# Editing an antibody Fv against a DUF1150 family protein from Paracoccaceae

Target sequence: MANYPYMTPGDDRQIAYVRRVDPETLPVEIRDQTRGMAEIYSINGADGQVLALVDDREKAFIVARMNEMQPVSVH

Starting Fv, numbered sequentially along each chain: VH: QVQLVESGGGVVQPGRSLRLSCAASGFSVLLAYMHWVRQAPGKGLEWVALIRFNENDKYYSDSVKGRFTISRDNSKNTLYLQLKSLRPDDTAVYYCVGLDLLSKDDNWNHWGQGTLVTVSS VL: DIQMTQSPSSLSASIGDRVTITCRASRHIDSGLNWYQHKPGRAPKLLIYEASRLVAGVPSRFSGSGSGTDFTFTISSLQPEDFATYYCQQGYSLSWAFGGGTKVDIK

Folding the sequences together gives this model.
Amino acid sequence: MANYPYMTPGDDRQIAYVRRVDPETLPVEIRDQTRGMAEIYSINGADGQVLALVDDREKAFIVARMNEMQPVSVH
Amino acid sequence: QVQLVESGGGVVQPGRSLRLSCAASGFSVLLAYMHWVRQAPGKGLEWVALIRFNENDKYYSDSVKGRFTISRDNSKNTLYLQLKSLRPDDTAVYYCVGLDLLSKDDNWNHWGQGTLVTVSS
Amino acid sequence: DIQMTQSPSSLSASIGDRVTITCRASRHIDSGLNWYQHKPGRAPKLLIYEASRLVAGVPSRFSGSGSGTDFTFTISSLQPEDFATYYCQQGYSLSWAFGGGTKVDIK
Repeated sequence: MANYPYMTPGDDRQIAYVRRVDPETLPVEIRDQTRGMAEIYSINGADGQVLALVDDREKAFIVARMNEMQPVSVH
Repeated sequence: QVQLVESGGGVVQPGRSLRLSCAASGFSVLLAYMHWVRQAPGKGLEWVALIRFNENDKYYSDSVKGRFTISRDNSKNTLYLQLKSLRPDDTAVYYCVGLDLLSKDDNWNHWGQGTLVTVSS
Repeated sequence: DIQMTQSPSSLSASIGDRVTITCRASRHIDSGLNWYQHKPGRAPKLLIYEASRLVAGVPSRFSGSGSGTDFTFTISSLQPEDFATYYCQQGYSLSWAFGGGTKVDIK
């Protein structure tokens, strides 16, 4: 009889999609908080939920890992 | 200049409630990951709660789950911790901790100076 | 939940000594390990994040290494201002956990 295995830790990490965002495309309330920044990166789940906005791609990868996710860049 | 200032601590009897506040300046609590961390007298640091980017993304340690509620008010740039059904082992200095994810500095991890909660008969 | 085992709980050392503190996670946390310095009457101060990345302005005598489950924090030459309690903290999961702390007394 086949054993239905529990999902392997580490291999189950969801993908976080790190995307560069033009600050001028953000909602007005959020834009005030990004004033003066040339680039913003969003960290997105597979369902499209924005988990964070960060000012640097390397930081975005660090923050994605803080969310127990595997970061990948998309453009 | 980044600053986090906690308030609302005090001496209360067991079973009572308090609300702690953490006023932030120099960054936005809306776009930050905000934590509460406490330290009981003579003990180490203990994580209490987190609120992430989305208001419904709240997480609690098992020791406080069901009794404490983390929240924030973006218009006042203020983080809250509602403490209900307080016990003597909730006695601690409570720190507000902010991860300013949009900081241009390497030090994007900010701590307040803490507010003391004493729960005693 | 991820548990952090930190050792030693306390130590005494002379100025100029090399100090080493270790921290072990109950499960694999990649490099999601931070080190804090905490002095009485002050807020904890982040020294090192992502196991080995020194926060800007932190003296180079502080360093960190490790990944997975075993992590090391080193002060290469202890200074009088390094008298403090040090904590490791996993930031890999959303529910943080701190080690028990290491009190460093200057002999």

All structures and effects on binding here are computed from structure predictions, not measured.

## Heavy-chain S28D, light-chain S93R

What happens when two serines become charged?

Prediction: The mutant is predicted to bind worse than the incumbent, the best design so far. Heavy-chain S28 rests against target Q33, and light-chain S93 against target E68. Arginine might seem a natural partner for that glutamate, but the mutant cannot be placed reliably, so no salt bridge can be assumed.

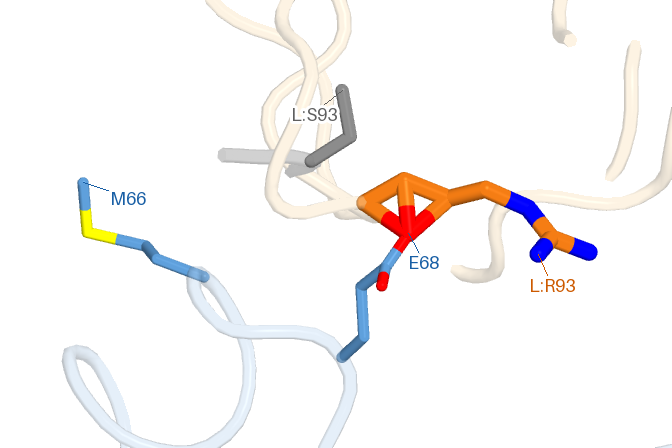
Light-chain S93R near target M66 and E68, with the old side chain gray, the new one orange and target residues blue. The close-ups each come from a single predicted structure, whose polar contacts are dashed; the text goes by what most predictions agree on, which may be fewer bonds.

## Heavy-chain L102A, light-chain R27Y

How does the Fv respond to trimming a leucine and replacing an arginine?

Prediction: Computed binding drops sharply, leaving no dependable pose. In CDR-H3, heavy-chain L102 covers target M37, L53 and V54, a hydrophobic patch that alanine is probably too short to fill. Light-chain Y27 also lacks the charge for R27's salt bridge to target E68. Either loss could matter.

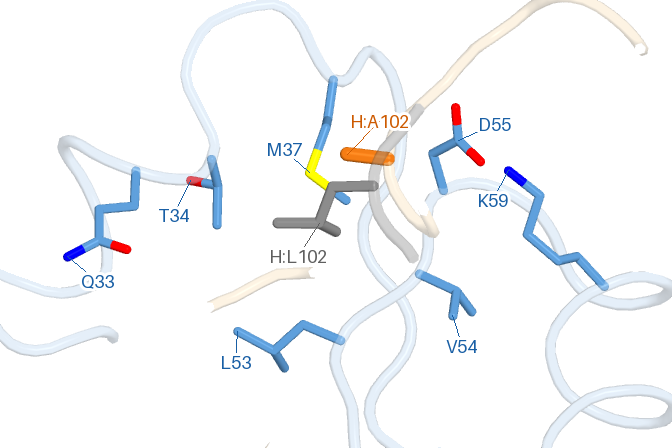
Heavy-chain L102A beside target M37, L53 and V54.

## Heavy-chain R52L, light-chain D30T

What follows from making two charged positions neutral?

Prediction: The pair is computed to be strongly unfavorable. Heavy-chain R52 hydrogen-bonds to target N67, which a leucine side chain cannot do, and threonine cannot reproduce the salt bridge from light-chain D30 to target R13. The mutant's placement is uncertain, so these explanations are inferences.

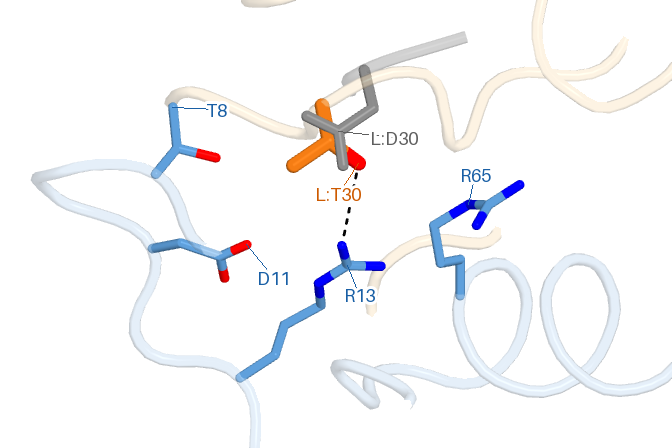
Light-chain D30T near target D11 and R13.

## Heavy-chain Y33L and S103F

What if CDR-H1 gives up a ring and CDR-H3 gains one?

Prediction: The mutant is predicted to bind much worse, with no trustworthy pose. Heavy-chain Y33 lies against target A52 and V63 and hydrogen-bonds to target N67 and the L51 backbone. Leucine has no hydroxyl for such bonds. Heavy-chain S103 bonds to target K59 through its backbone, an arrangement a bulky ring might disturb.

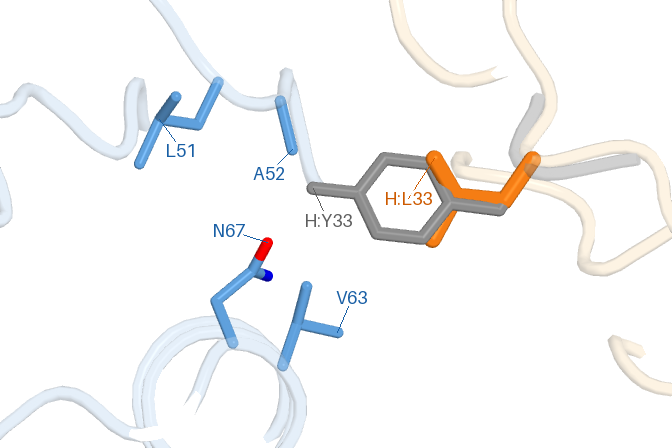
Heavy-chain Y33L, laid onto the incumbent's pose, with target L51, A52, V63 and N67.

## Heavy-chain R52Y, light-chain D30T and G91R

How do these edits across three loops fare?

Prediction: Computed binding goes down steeply, and the docking is uncertain. Heavy-chain R52's bond to target N67 and light-chain D30's salt bridge to target R13 are again at stake. Light-chain G91 only grazes target M66, but arginine needs far more room. Since both R52 mutants include D30T, their effects cannot be separated.

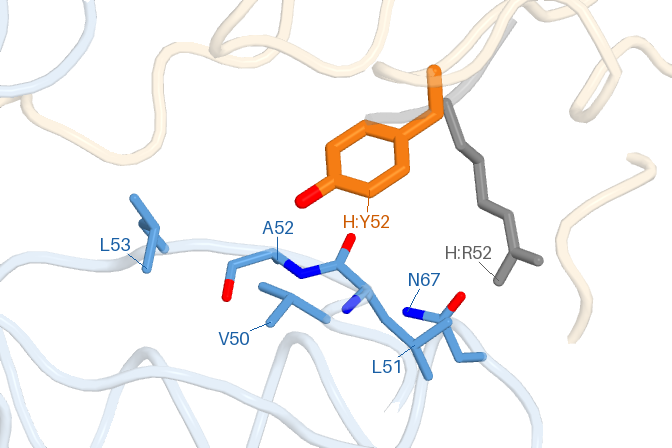
Heavy-chain R52Y, laid onto the incumbent's pose, near target L51 and N67.

## Heavy-chain L101W, light-chain D30Y

What do two new aromatic side chains do?

Prediction: Computed binding is essentially unchanged, and the incumbent stays. Heavy-chain W101 keeps the leucine's contacts with target V54, V63 and K59, and adds a backbone-to-backbone hydrogen bond with target D55. Light-chain Y30 trades the salt bridge for packing against target D11 and R13.

Elsewhere, light-chain Y92 and L94 gain backbone hydrogen bonds to target E68, while heavy-chain Y33 and R52 lose their bonds to target N67. Gains and losses appear to cancel.

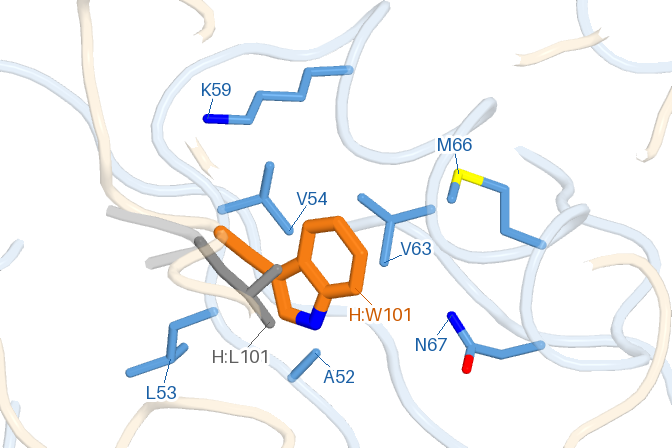
Heavy-chain L101W among target V54, K59 and V63.

## Heavy-chain S28D and F53Y

What is the effect of adding a carboxylate and a hydroxyl?

Prediction: The combination is computed to be unfavorable. Heavy-chain D28 still touches target Q33, and heavy-chain Y53 keeps the phenylalanine's contacts with target V50, L51 and L53 while adding A52. These contacts do not explain the decline. A hydroxyl may be costly in such nonpolar surroundings, but S28D, now in two unfavorable mutants, is also suspect.

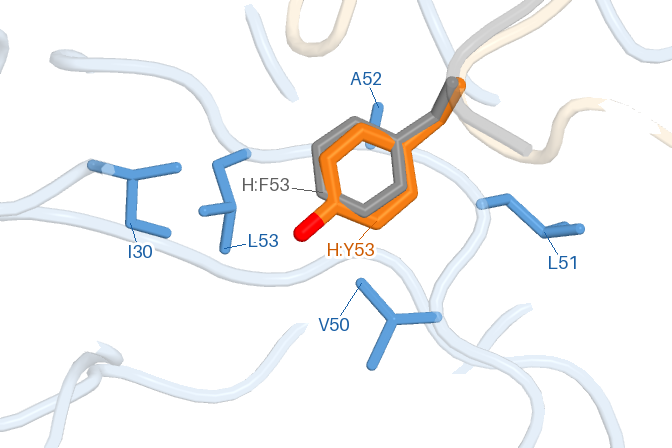
Heavy-chain F53Y against target V50, L51, A52 and L53.

## Heavy-chain Y33T and L101Y

What if a tyrosine leaves position 33 and one arrives at 101?

Prediction: The mutant is predicted to bind about as well as the incumbent, which stays. Heavy-chain T33 makes no lasting target contact. Heavy-chain Y101, like tryptophan before it, retains the leucine's contacts and adds the backbone bond to target D55.

Light-chain Y92 and L94 gain backbone bonds to target R13 and E68 respectively, while light-chain D30 loses its salt bridge and heavy-chain W108 leaves target K59 and V63. Y33 thus seems replaceable in this setting, perhaps because the new contacts compensate.

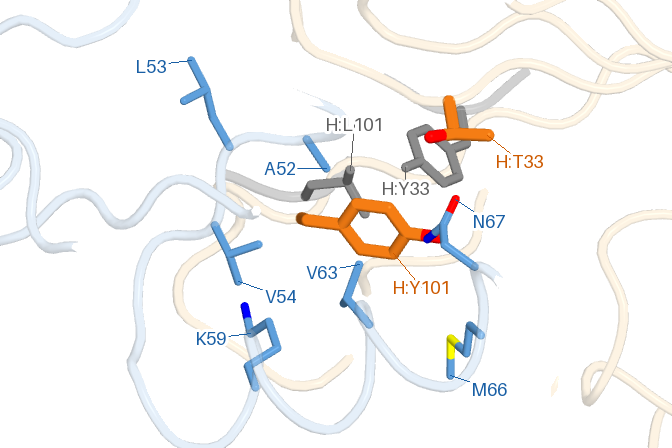
Heavy-chain L101Y and Y33T near target A52, V54, K59, V63 and N67.

## Heavy-chain Y33W and N54D

How does a larger ring fare alongside a new acid?

Prediction: Computed binding goes down, and no clear pose emerges. Tryptophan lacks the hydroxyl of heavy-chain Y33 and may crowd the space by target L51 and N67. Heavy-chain N54 hydrogen-bonds to the target V50 backbone, and aspartate would put a charge there while removing the side-chain donor.

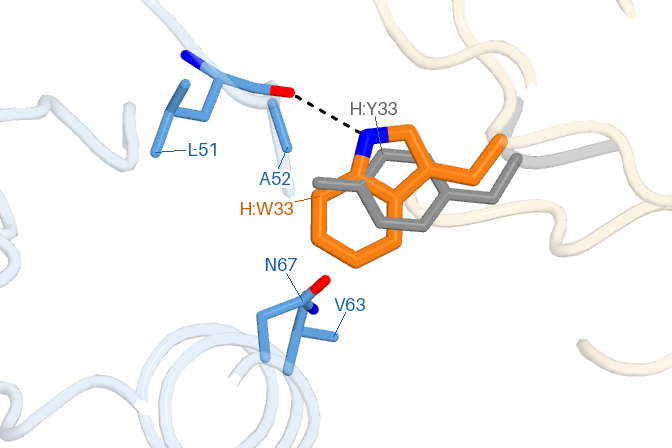
Heavy-chain Y33W beside target L51, A52, V63 and N67.

## Heavy-chain D100E and S103D

What comes of lengthening one acid in CDR-H3 and adding another?

Prediction: This mutant is predicted to bind worse, and its pose is unresolved. Heavy-chain D100 only brushes target K59, while the heavy-chain S103 backbone bonds to it. Acids could attract that lysine, but target D55 is also close and may repel them.

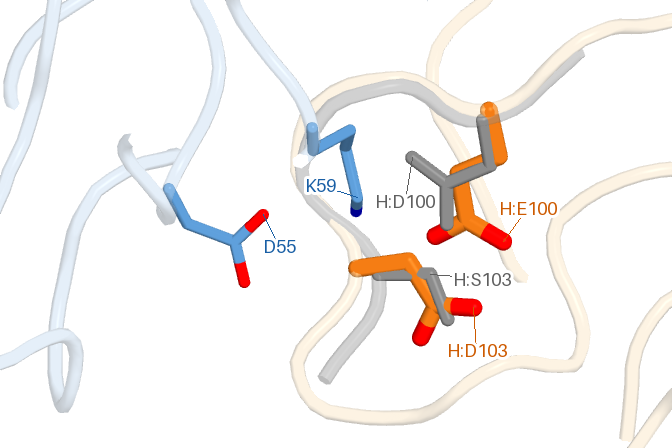
Heavy-chain S103D and D100E near target D55 and K59.

## Light-chain R53Q, Y92S and S93N

What do three neutral polar replacements do?

Prediction: The set is computed to be roughly neutral and is not carried forward. Light-chain Q53 gives up the salt bridge to target E58. Light-chain S92, like the tyrosine, only skims the target, and N93 keeps the contact with target E68. Light-chain D30's salt bridge also goes, while heavy-chain L99 gains packing on target M66. Neither bridge appears essential here.

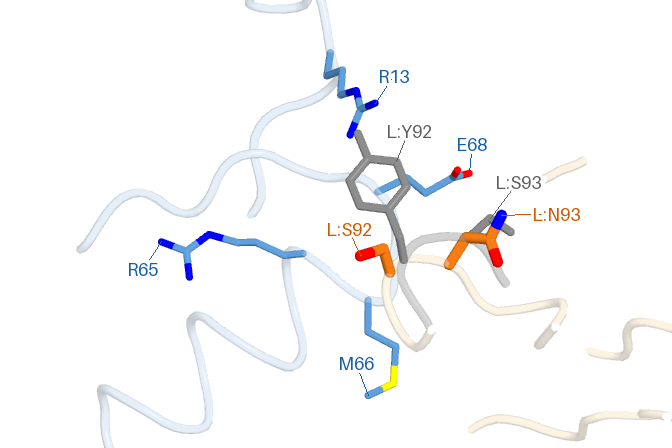
Light-chain Y92S and S93N near target R13, R65, M66 and E68.

## Heavy-chain N54L, light-chain S93N

What happens when CDR-H2 loses an asparagine and CDR-L3 gains one?

Prediction: The mutant is predicted to bind better and becomes the incumbent, carrying both edits forward. The contacts offer little explanation. Heavy-chain L54 gives up the bond to the target V50 backbone without finding a steady partner, and heavy-chain Y33 loses contact with target A52. Light-chain N93 rests on target E68 as serine did. Neither edit is tested alone.

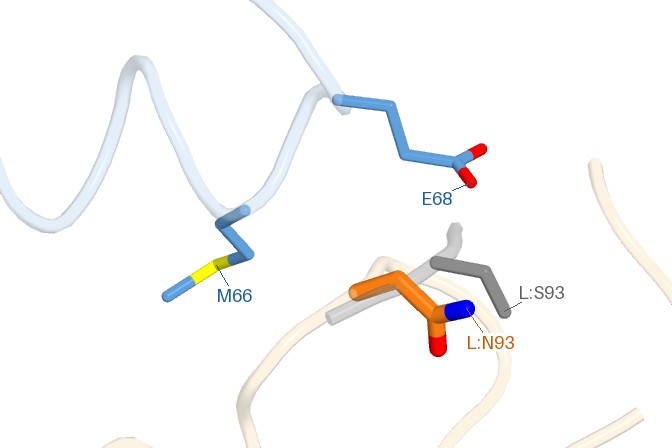
Light-chain S93N beside target M66 and E68.

## Heavy-chain S28R, L31V and S103L

How does resizing three side chains affect the Fv?

Prediction: The trio is computed to be highly unfavorable, with no reliable placement. Heavy-chain S28 and L31 both meet target Q33, and L31 also reaches target I30. Arginine may crowd this helix, while valine may fall short of it. Leucine at heavy-chain 103 adds bulk beside the backbone bond to target K59.

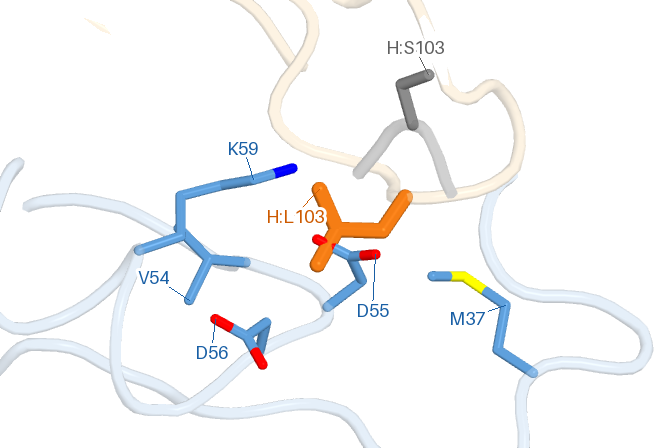
Heavy-chain S103L, laid onto the incumbent's pose, near target D55, D56 and K59.

## Heavy-chain F53W and S103F, light-chain Y92S

What if the heavy chain gains aromatic bulk while the light chain sheds some?

Prediction: Computed binding falls a long way, and the pose is in doubt. Heavy-chain F53 already lies along target V50 to L53, where tryptophan may not fit. Heavy-chain F103 could again disturb the bond to target K59. In this incumbent, light-chain Y92 hydrogen-bonds to target R13, so Y92S may cost more than before.

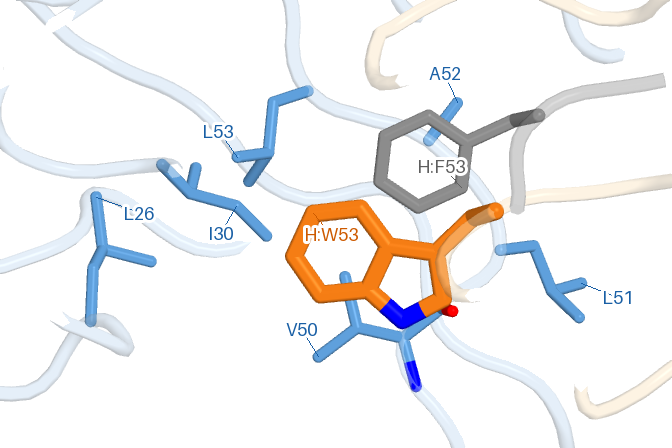
Heavy-chain F53W near target I30, V50, L51, A52 and L53.

## Heavy-chain F53L and L102F, light-chain V55A

What results from swapping leucine and phenylalanine between two loops and shortening a valine?

Prediction: The mutant is predicted to bind much better, and all three edits are kept. Heavy-chain L53 holds target V50 and L53, releases L51 and A52, and reaches I30. Heavy-chain F102 retains the patch of target M37, L53 and V54 and extends to D55. Light-chain 55 has no steady target contact before or after.

Nearby, heavy-chain L30 gains packing on target E29 and Q33, and heavy-chain Y33 regains target A52. Heavy-chain L31 and W108 lose target I30 and K59, respectively. A better hydrophobic fit is plausible, though no single edit can take credit.

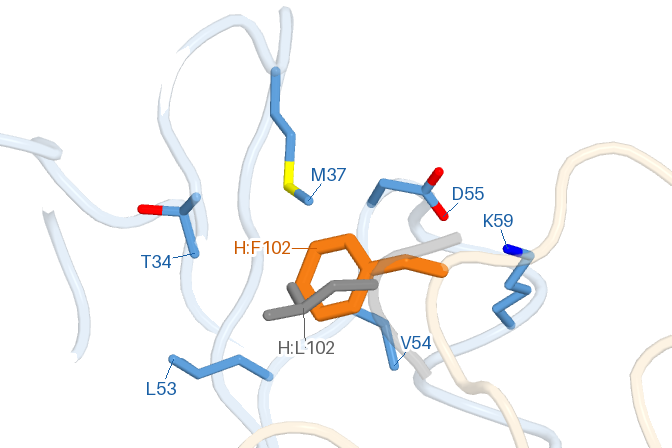
Heavy-chain L102F against target M37, L53, V54 and D55.

## The resulting design

The best design overall carries heavy-chain F53L, N54L and L102F with light-chain V55A and S93N. It has a confidently modelled interface and is predicted to bind far better than the start.

Final Fv: VH: QVQLVESGGGVVQPGRSLRLSCAASGFSVLLAYMHWVRQAPGKGLEWVALIRLLENDKYYSDSVKGRFTISRDNSKNTLYLQLKSLRPDDTAVYYCVGLDLFSKDDNWNHWGQGTLVTVSS VL: DIQMTQSPSSLSASIGDRVTITCRASRHIDSGLNWYQHKPGRAPKLLIYEASRLAAGVPSRFSGSGSGTDFTFTISSLQPEDFATYYCQQGYNLSWAFGGGTKVDIK

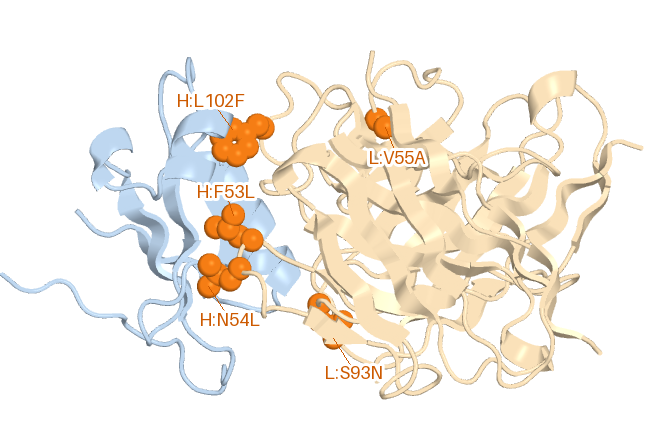
The whole final complex, with the target pale blue, the binder pale orange and side chains that differ from the start as orange spheres.

## What this target wants

The predictions favor hydrophobic cover for the target's V50 to V54 stretch and nearby I30, M37 and V63. Heavy-chain L53, L101 and F102 provide it, and larger aromatics at 101 are tolerated without a net gain. Heavy-chain L30 and L31 rest on the target helix around Q33, and heavy-chain W108 on target M66.

Polar partners surround this core. Heavy-chain Y33 and R52 hydrogen-bond to target N67, and the backbones of heavy-chain 101 and 103 to target K59. Heavy-chain K104 pairs with target D55, while light-chain R27, D30 and E50 pair with target E68, R13 and R65, respectively. Some of these links are tradable, notably those of Y33 and D30.

The predictions favor keeping serine at heavy-chain 28 and 103 and arginine at heavy-chain 52, since every mutant replacing them fares worse. They also argue against alanine at heavy-chain 102 and tyrosine or tryptophan at heavy-chain 53. Because edits always come in groups, each caution is provisional.